Side-chain variation in a nanobody directed at a YcfA-like protein

The starting design was a 120-residue nanobody, modelled with all three of its complementarity-determining regions (CDRs) against a YcfA-like protein, on a site made up of strands, loops and helices. All structures and outcomes described here were computed, so each verdict reflects a predicted interface and not a measured affinity.

Target sequence: MSNIPAVTGKKMISALKKAGFIVARVKGSHHFLIHSDGRRTVIPVHGKETIGKGLFAQILRDCELTVNEFIDLL

Starting nanobody sequence: EVQLVESGGGVVQPGGSLRLSCAASGFTVENTILYWYRQAAGIERELIARIGSFGTTDYVDSVKGRFTISRDNSENTMYLQMNSLRAEDTGLYYCAKNQYIDFDEYITIWGQGTLVTVSS

The predicted pose of the binder on its target:
Amino acid sequence: MSNIPAVTGKKMISALKKAGFIVARVKGSHHFLIHSDGRRTVIPVHGKETIGKGLFAQILRDCELTVNEFIDLL
Amino acid sequence: EVQLVESGGGVVQPGGSLRLSCAASGFTVENTILYWYRQAAGIERELIARIGSFGTTDYVDSVKGRFTISRDNSENTMYLQMNSLRAEDTGLYYCAKNQYIDFDEYITIWGQGTLVTVSS
């Protein structure tokens, strides 16, 4: 939807840490995030490049967050 | 040690209400996805309600409108308010959370269950 924020992978990781996610491992640009309740996702970090809309939506599905909930973490 | 302890079960007439509690220890209920399941005799355990990290709730159709899941972060406790109870709601009620083991693996942590009997 048109309300999706333009965020870098680094910014996205910072926001998800506020929701209880931690980085479990890094392989290349891929940062593997986990939550103690079994949720998990993978976030690519490419400097200032923002996360594409399709991947952004998938990350939020993995984390079981709405766009508005994610925006509140920024 | 992660533990969940259910309470509040009992015997109730059809149309009655009960409130179940799920006291958590070893983790905080805040920001944690939590579940209620139930199991009737001779049937496999059924997911009935889910509460997300920030309070979004989800229910199976058979309980929607009658049951309400909630949590109290200050008491580290989840609740299930059950209204308009029916005989088919009789069963053992469990709260549950998934617990991270490895990136590709988690286990489910269960309470011991609390018995709800809706008398005919």

Residues are numbered sequentially along each chain, without an antibody numbering scheme. In CDR1, Asn31 and Ile33 lay against the target around Asp37 and Arg39. In CDR2, Arg50 formed a salt bridge with target Glu64, Ser53 hydrogen-bonded to target Arg39, and Phe54 rested on a mostly helical patch. From CDR3, Lys97, Tyr100, Phe103 and Tyr106 covered the target's strands and connecting loop between Phe32 and Val42. Each trial made one or more swaps in the parent sequence, meaning the best design up to that point, and was judged against it.

The first trial made the swap N31Y in CDR1, where Asn31 formed backbone hydrogen bonds with target His35 and Arg39. Predicted binding was improved, and the variant became the parent sequence. Tyr31 kept those bonds and also leaned on target Ala19, suggesting that the ring usefully extended the interface onto a helix.

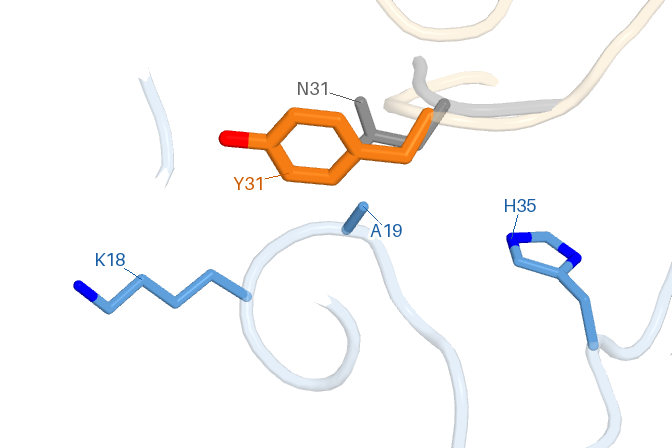
N31Y near target Lys18, Ala19 and His35, with the old side chain in gray, the new one in orange and target residues in blue. Each close-up shows one of several predicted models, with close polar atoms joined by dashes; the text follows the consensus of the predictions, so the two can differ.

Trial 2 introduced I33T nearby. Ile33 made a backbone hydrogen bond with target Asp37 and lay against Arg39 and Glu64. The swap was predicted to be very harmful, and the nanobody could no longer be placed reliably. Threonine, being smaller and more polar, may have been a poor cover for the aliphatic stems of those charged side chains.

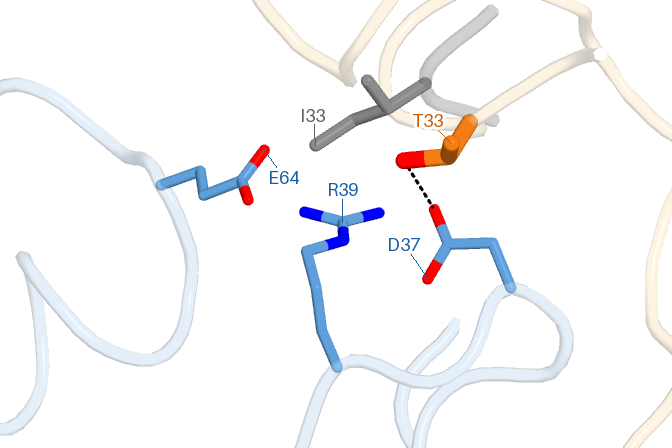
I33T with target Asp37, Arg39 and Glu64.

In trial 3, T56Y replaced a CDR2 threonine that, in the parent sequence, hydrogen-bonded to Glu69 on a target helix. The swap was expected to hurt. Tyr56 rested against Glu69 without the hydrogen bond, and packing probably did not compensate for depriving the carboxylate of a polar partner.

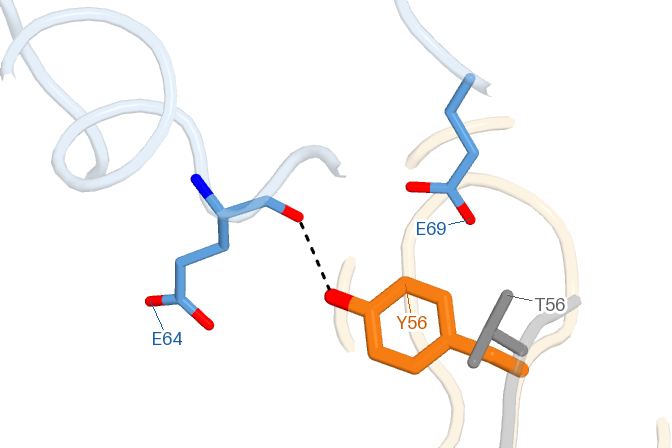
T56Y with target Glu64 and Glu69.

Trial 4 tested K97S in CDR3, where Lys97 was then hydrogen-bonded to the backbone of target Ser36. This was predicted to destabilize the complex severely, and no dependable binding arrangement emerged. Serine was presumably too short to reach the loop, and it also removed a positive charge close to target Asp37.

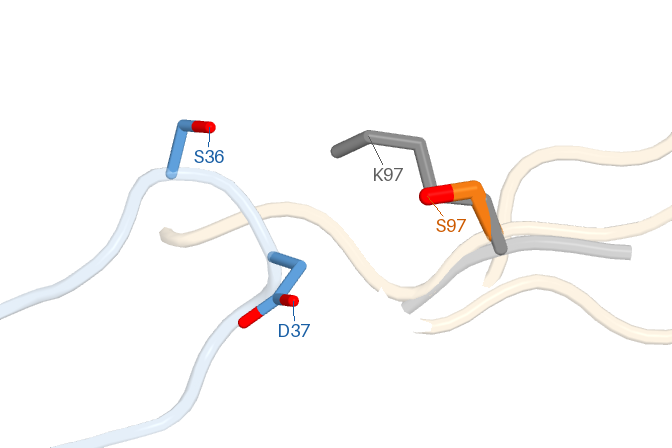
K97S beside target Ser36 and Asp37.

Trial 5 combined T56H with N98E. Thr56 supplied the hydrogen bond to target Glu69, while Asn98 in CDR3 only grazed target Ser36, Asp37 and Gly38. Predicted binding was greatly reduced, and the model was too uncertain for contacts to be assigned. A new carboxylate near Asp37 could have been repelled, but the effects of the two swaps could not be separated.

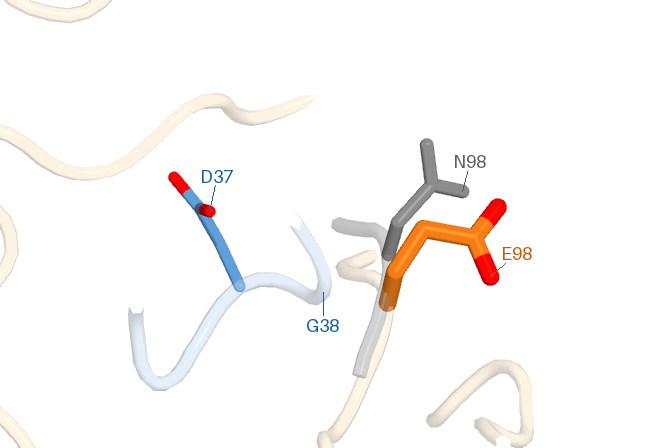
N98E beside target Asp37 and Gly38.

The swap in trial 6 was F103Q. Phe103 in CDR3 lay across the target's strand residues Phe32, Ile34, Arg40 and Val42, with a backbone hydrogen bond to Arg40. The change was predicted to weaken binding. Gln103 made only glancing contact with target Arg25 and Arg40, and nanobody Phe54 lost touch with target Ala19. A polar amide seemed ill suited to this largely hydrophobic surface.

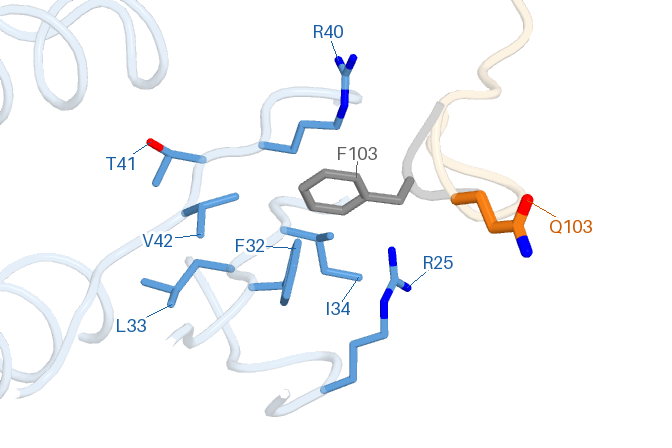
F103Q with target residues including Arg25, Phe32, Ile34, Arg40 and Val42.

Trial 7 paired Y100L with F103L, replacing both that phenylalanine and a CDR3 tyrosine that packed against target Ile34 and Ser36 and bonded backbone to backbone with Ser36. The pair was predicted to be harmful. Leu100 retained the tyrosine's contacts, whereas Leu103 kept only the backbone bond to target Arg40. Elsewhere, nanobody Thr32 lost its packing against target Asp37, and Lys97 its bond to target Ser36. Poorer coverage of the strands was a plausible cause, although neither swap was tested alone.

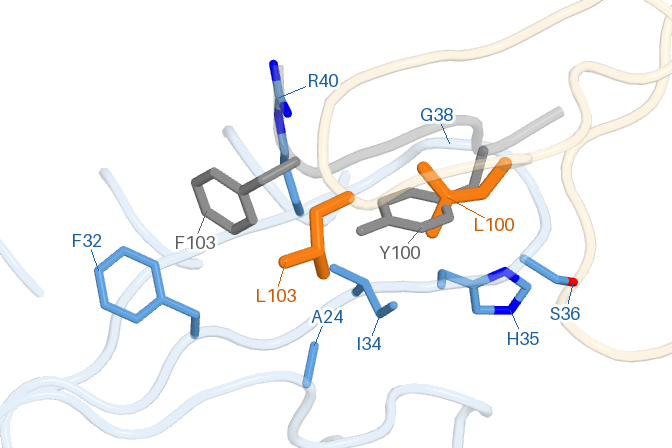
Y100L and F103L with target residues including Phe32, Ile34, Ser36 and Arg40.

Trial 8 made the swap F54L in CDR2, where Phe54 touched target Ala19, Leu65, Glu69 and Leu73. It was predicted to strengthen binding greatly and joined N31Y in the parent sequence. Leu54 packed against only Glu69 and Leu73, while nanobody Lys97 gained contact with target Asp37. The contacts alone did not explain so large a gain, though a smaller side chain may have let the nanobody settle more comfortably.

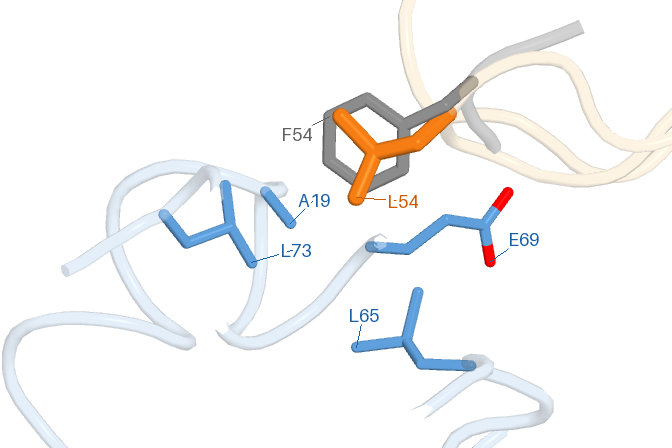
F54L among target Ala19, Leu65, Glu69 and Leu73.

In trial 9, K97E reversed the charge of the lysine now lying against target Asp37. The swap was expected to hurt badly, and it left the nanobody's placement unresolved. Repulsion between carboxylates was a likely cause, and together with K97S the result suggested that this loop favored a long, positively charged partner.

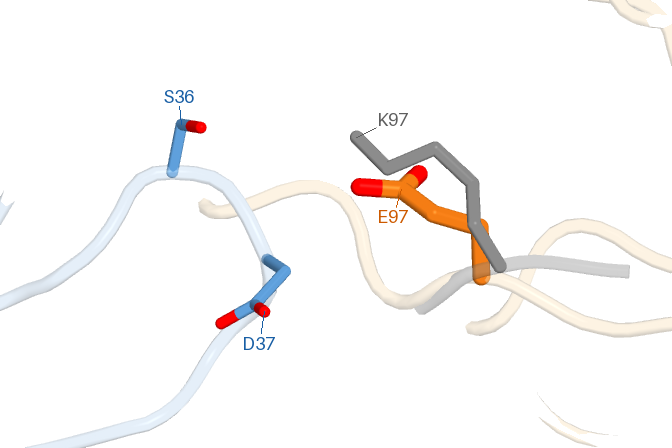
K97E beside target Ser36 and Asp37.

Trial 10 combined I33T with Y100A, altering the isoleucine that rested on target Arg39 and Glu64 and the tyrosine that covered target Ile34 and Ser36. Predicted binding was sharply reduced, with no trustworthy model of the complex. Because I33T had been very damaging by itself in an earlier parent sequence, this trial said little about position 100.

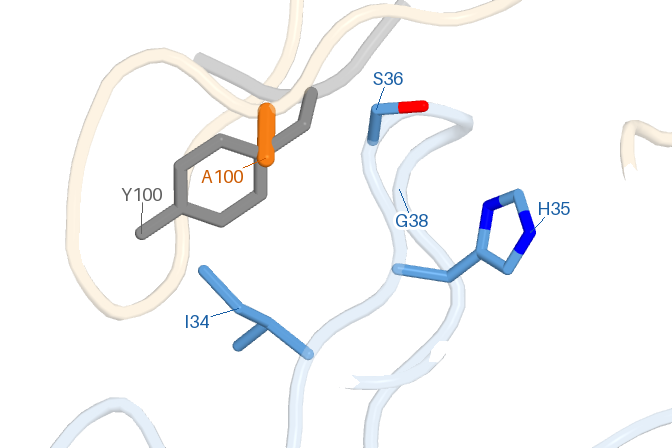
Y100A with target Ile34, His35, Ser36 and Gly38.

Trial 11 examined Y100A alone, removing the ring from target Ile34 and Ser36. This too was predicted to be very harmful. Ala100 still touched both residues and kept the main-chain bond with Ser36, so the identity of its partners did not account for the loss. A methyl group probably buried much less of the same surface.

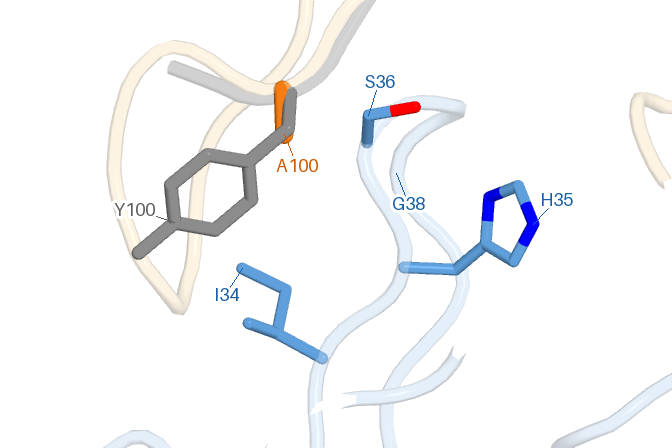
Y100A shown against target Ile34, His35, Ser36 and Gly38.

In trial 12, F103Y added a hydroxyl to the ring that spanned target Phe32, Ile34, Arg40 and Val42. The swap was predicted to destabilize the complex. Tyr103 preserved most of the contacts, including the backbone bond to Arg40, but no longer packed against Val42. Accommodating the polar tip may have shifted the ring off part of the hydrophobic patch.

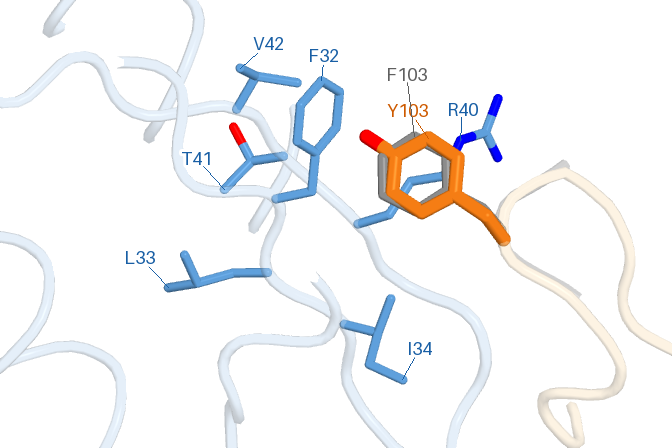
F103Y with target residues including Phe32, Ile34, Arg40 and Val42.

Trial 13 introduced Q99W in CDR3, where Gln99 merely brushed target Ser36, Asp37 and Gly38. It was predicted to weaken binding greatly, and the variant had no well-defined position on the target. The bulky indole may not have fitted beside the loop, or may have disturbed the shape of CDR3.

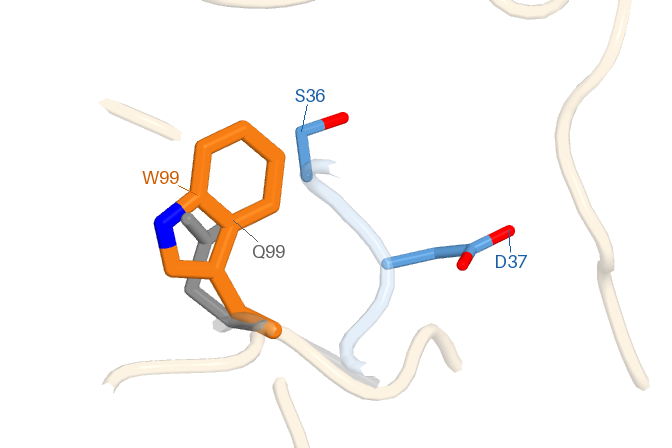
Q99W laid onto the earlier design's pose, beside target Ser36 and Asp37.

Trial 14 tested F103E, exchanging the ring on the target's strands for a carboxylate. This was expected to hurt severely. Glu103 formed a salt bridge with target Arg25 and kept the backbone bond to Arg40, but the hydrophobic packing disappeared, as did the contact between nanobody Tyr106 and target Gly38. The new charge pair was apparently worth much less than the nonpolar contact it displaced.

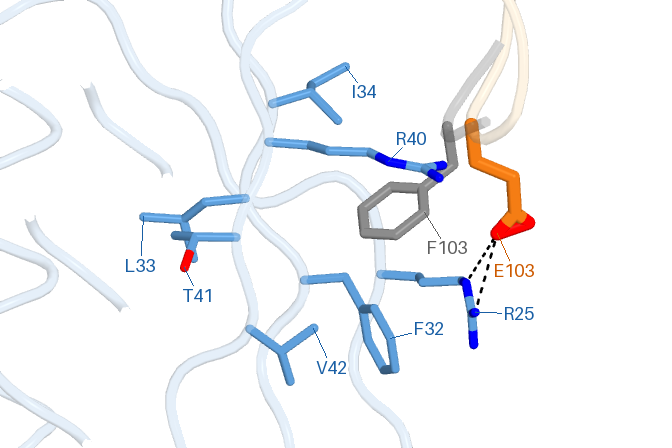
F103E with target residues including Arg25, Phe32, Ile34, Arg40 and Val42.

Trial 15 brought together T56R and F103W, changing the threonine bonded to target Glu69 and the phenylalanine on the strands. The pair was predicted to be helpful, and both swaps entered the parent sequence. Arg56 formed a salt bridge with Glu69, and Trp103 kept all of the phenylalanine's contacts while adding target Thr41, although nanobody Lys97 stopped packing against target Asp37. Charge pairing and broader aromatic coverage were both reasonable explanations, but neither swap could be credited individually.

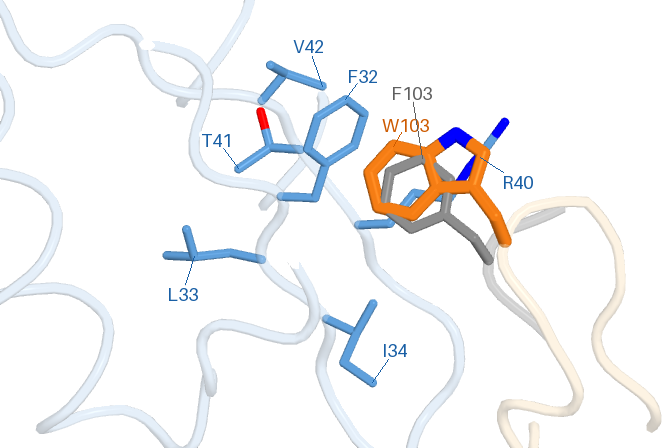
F103W with target residues including Phe32, Ile34, Arg40, Thr41 and Val42.

In trial 16, Q99M replaced the glutamine at the fringe of the target's Ser36 to Gly38 loop with a nonpolar residue of similar length. Predicted binding was greatly reduced. Met99 lightly touched Ser36 alone, a difference too small to explain the outcome. Since tryptophan had also fared badly, the glutamine amide may have mattered for the conformation or solvation of CDR3.

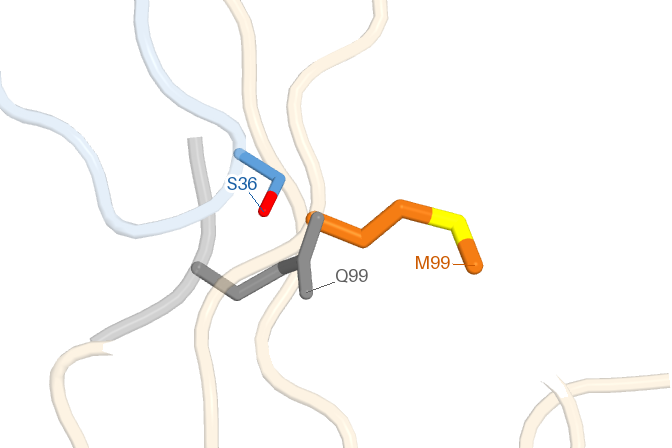
Q99M beside target Ser36.

Trial 17 restored the starting residue with Y31N. By then Tyr31 packed against target Lys18 and Ala19, in addition to its backbone bonds with His35 and Arg39. The reversal was predicted to destabilize the complex strongly. Asn31 kept those bonds and the Ala19 contact and hydrogen-bonded to the backbone of Lys18, while nanobody Leu54 gained contact with target Leu65. These additions seemingly could not replace the ring's packing on the helix, consistent with the first trial.

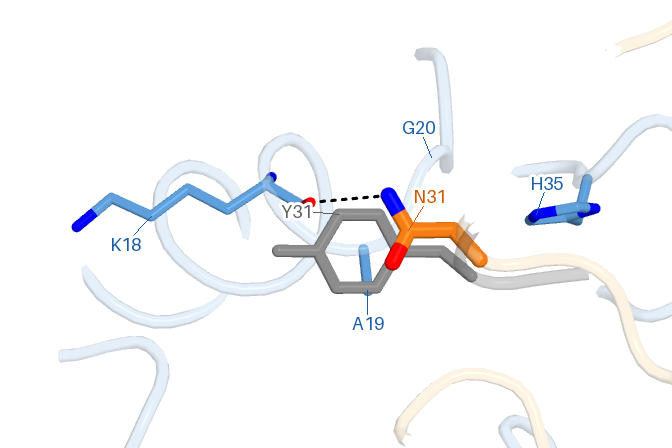
Y31N with target Lys18, Ala19, Gly20 and His35.

Trial 18 made the swap Y31D, again changing the tyrosine that lay on target Lys18 and Ala19. It was predicted to be very harmful, and no reliable binding geometry was obtained. Besides removing the ring, the swap may have placed a negative charge unfavorably close to backbone carbonyls of the target helix.

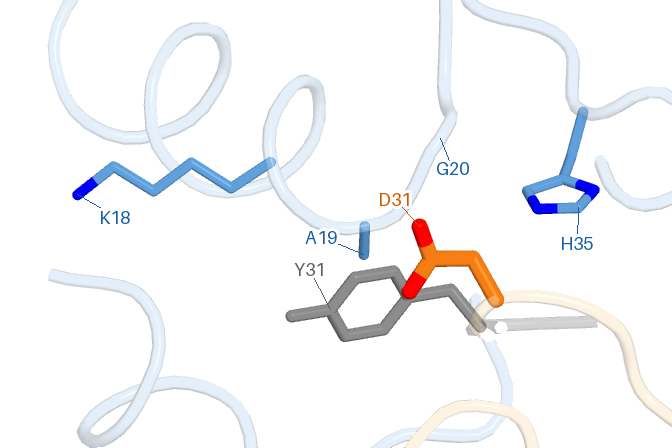
Y31D laid onto the earlier design's pose, with target Lys18, Ala19, Gly20 and His35.

The best design in the series was therefore that of trial 15, carrying N31Y, F54L, T56R and F103W. Its predicted binding was much improved over the start, and its interface was modelled with confidence.

Final nanobody sequence: EVQLVESGGGVVQPGGSLRLSCAASGFTVEYTILYWYRQAAGIERELIARIGSLGRTDYVDSVKGRFTISRDNSENTMYLQMNSLRAEDTGLYYCAKNQYIDWDEYITIWGQGTLVTVSS

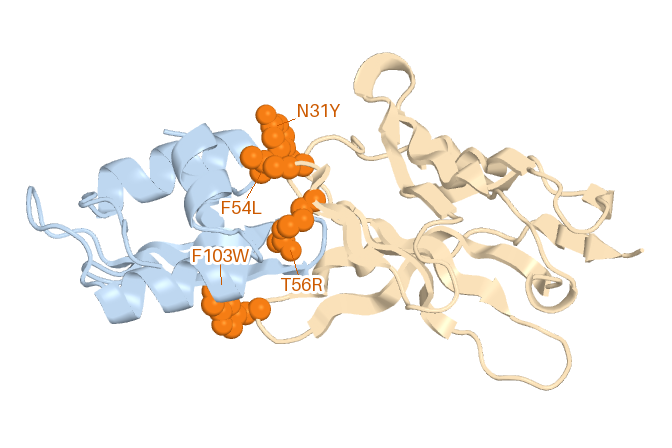
The whole final complex, with the target in pale blue, the nanobody in pale orange and the side chains that differ from the start as orange spheres.

Taken together, the predictions favored a binder with aromatic side chains at three positions: Tyr31 on target Lys18 and Ala19, Tyr100 over target Ile34, Ser36 and Gly38, and tryptophan or phenylalanine at 103 on the strand surface around target Phe32 and Val42. Backbone hydrogen bonds accompanied all three, but keeping those bonds was not enough. Aliphatic residues were preferred elsewhere, with Ile33 against target Arg39 and Glu64, and leucine in place of phenylalanine at 54 against target Glu69 and Leu73. The target's acidic regions were best met by basic residues, with Arg50 paired to Glu64, Arg56 paired to Glu69 (tested only alongside Trp103), and Lys97 at the loop containing Ser36 and Asp37. Nanobody Thr32, Ser53 and Tyr106 completed the interface but, like Arg50, were never varied.

The predictions disfavored small replacements at binder positions 31, 33, 97 and 100, acidic residues at 31, 97 and 103, glutamine or tyrosine at 103, and tyrosine at 56. They also favored keeping Gln99, a reminder that a residue making little contact with the target is not necessarily free to change.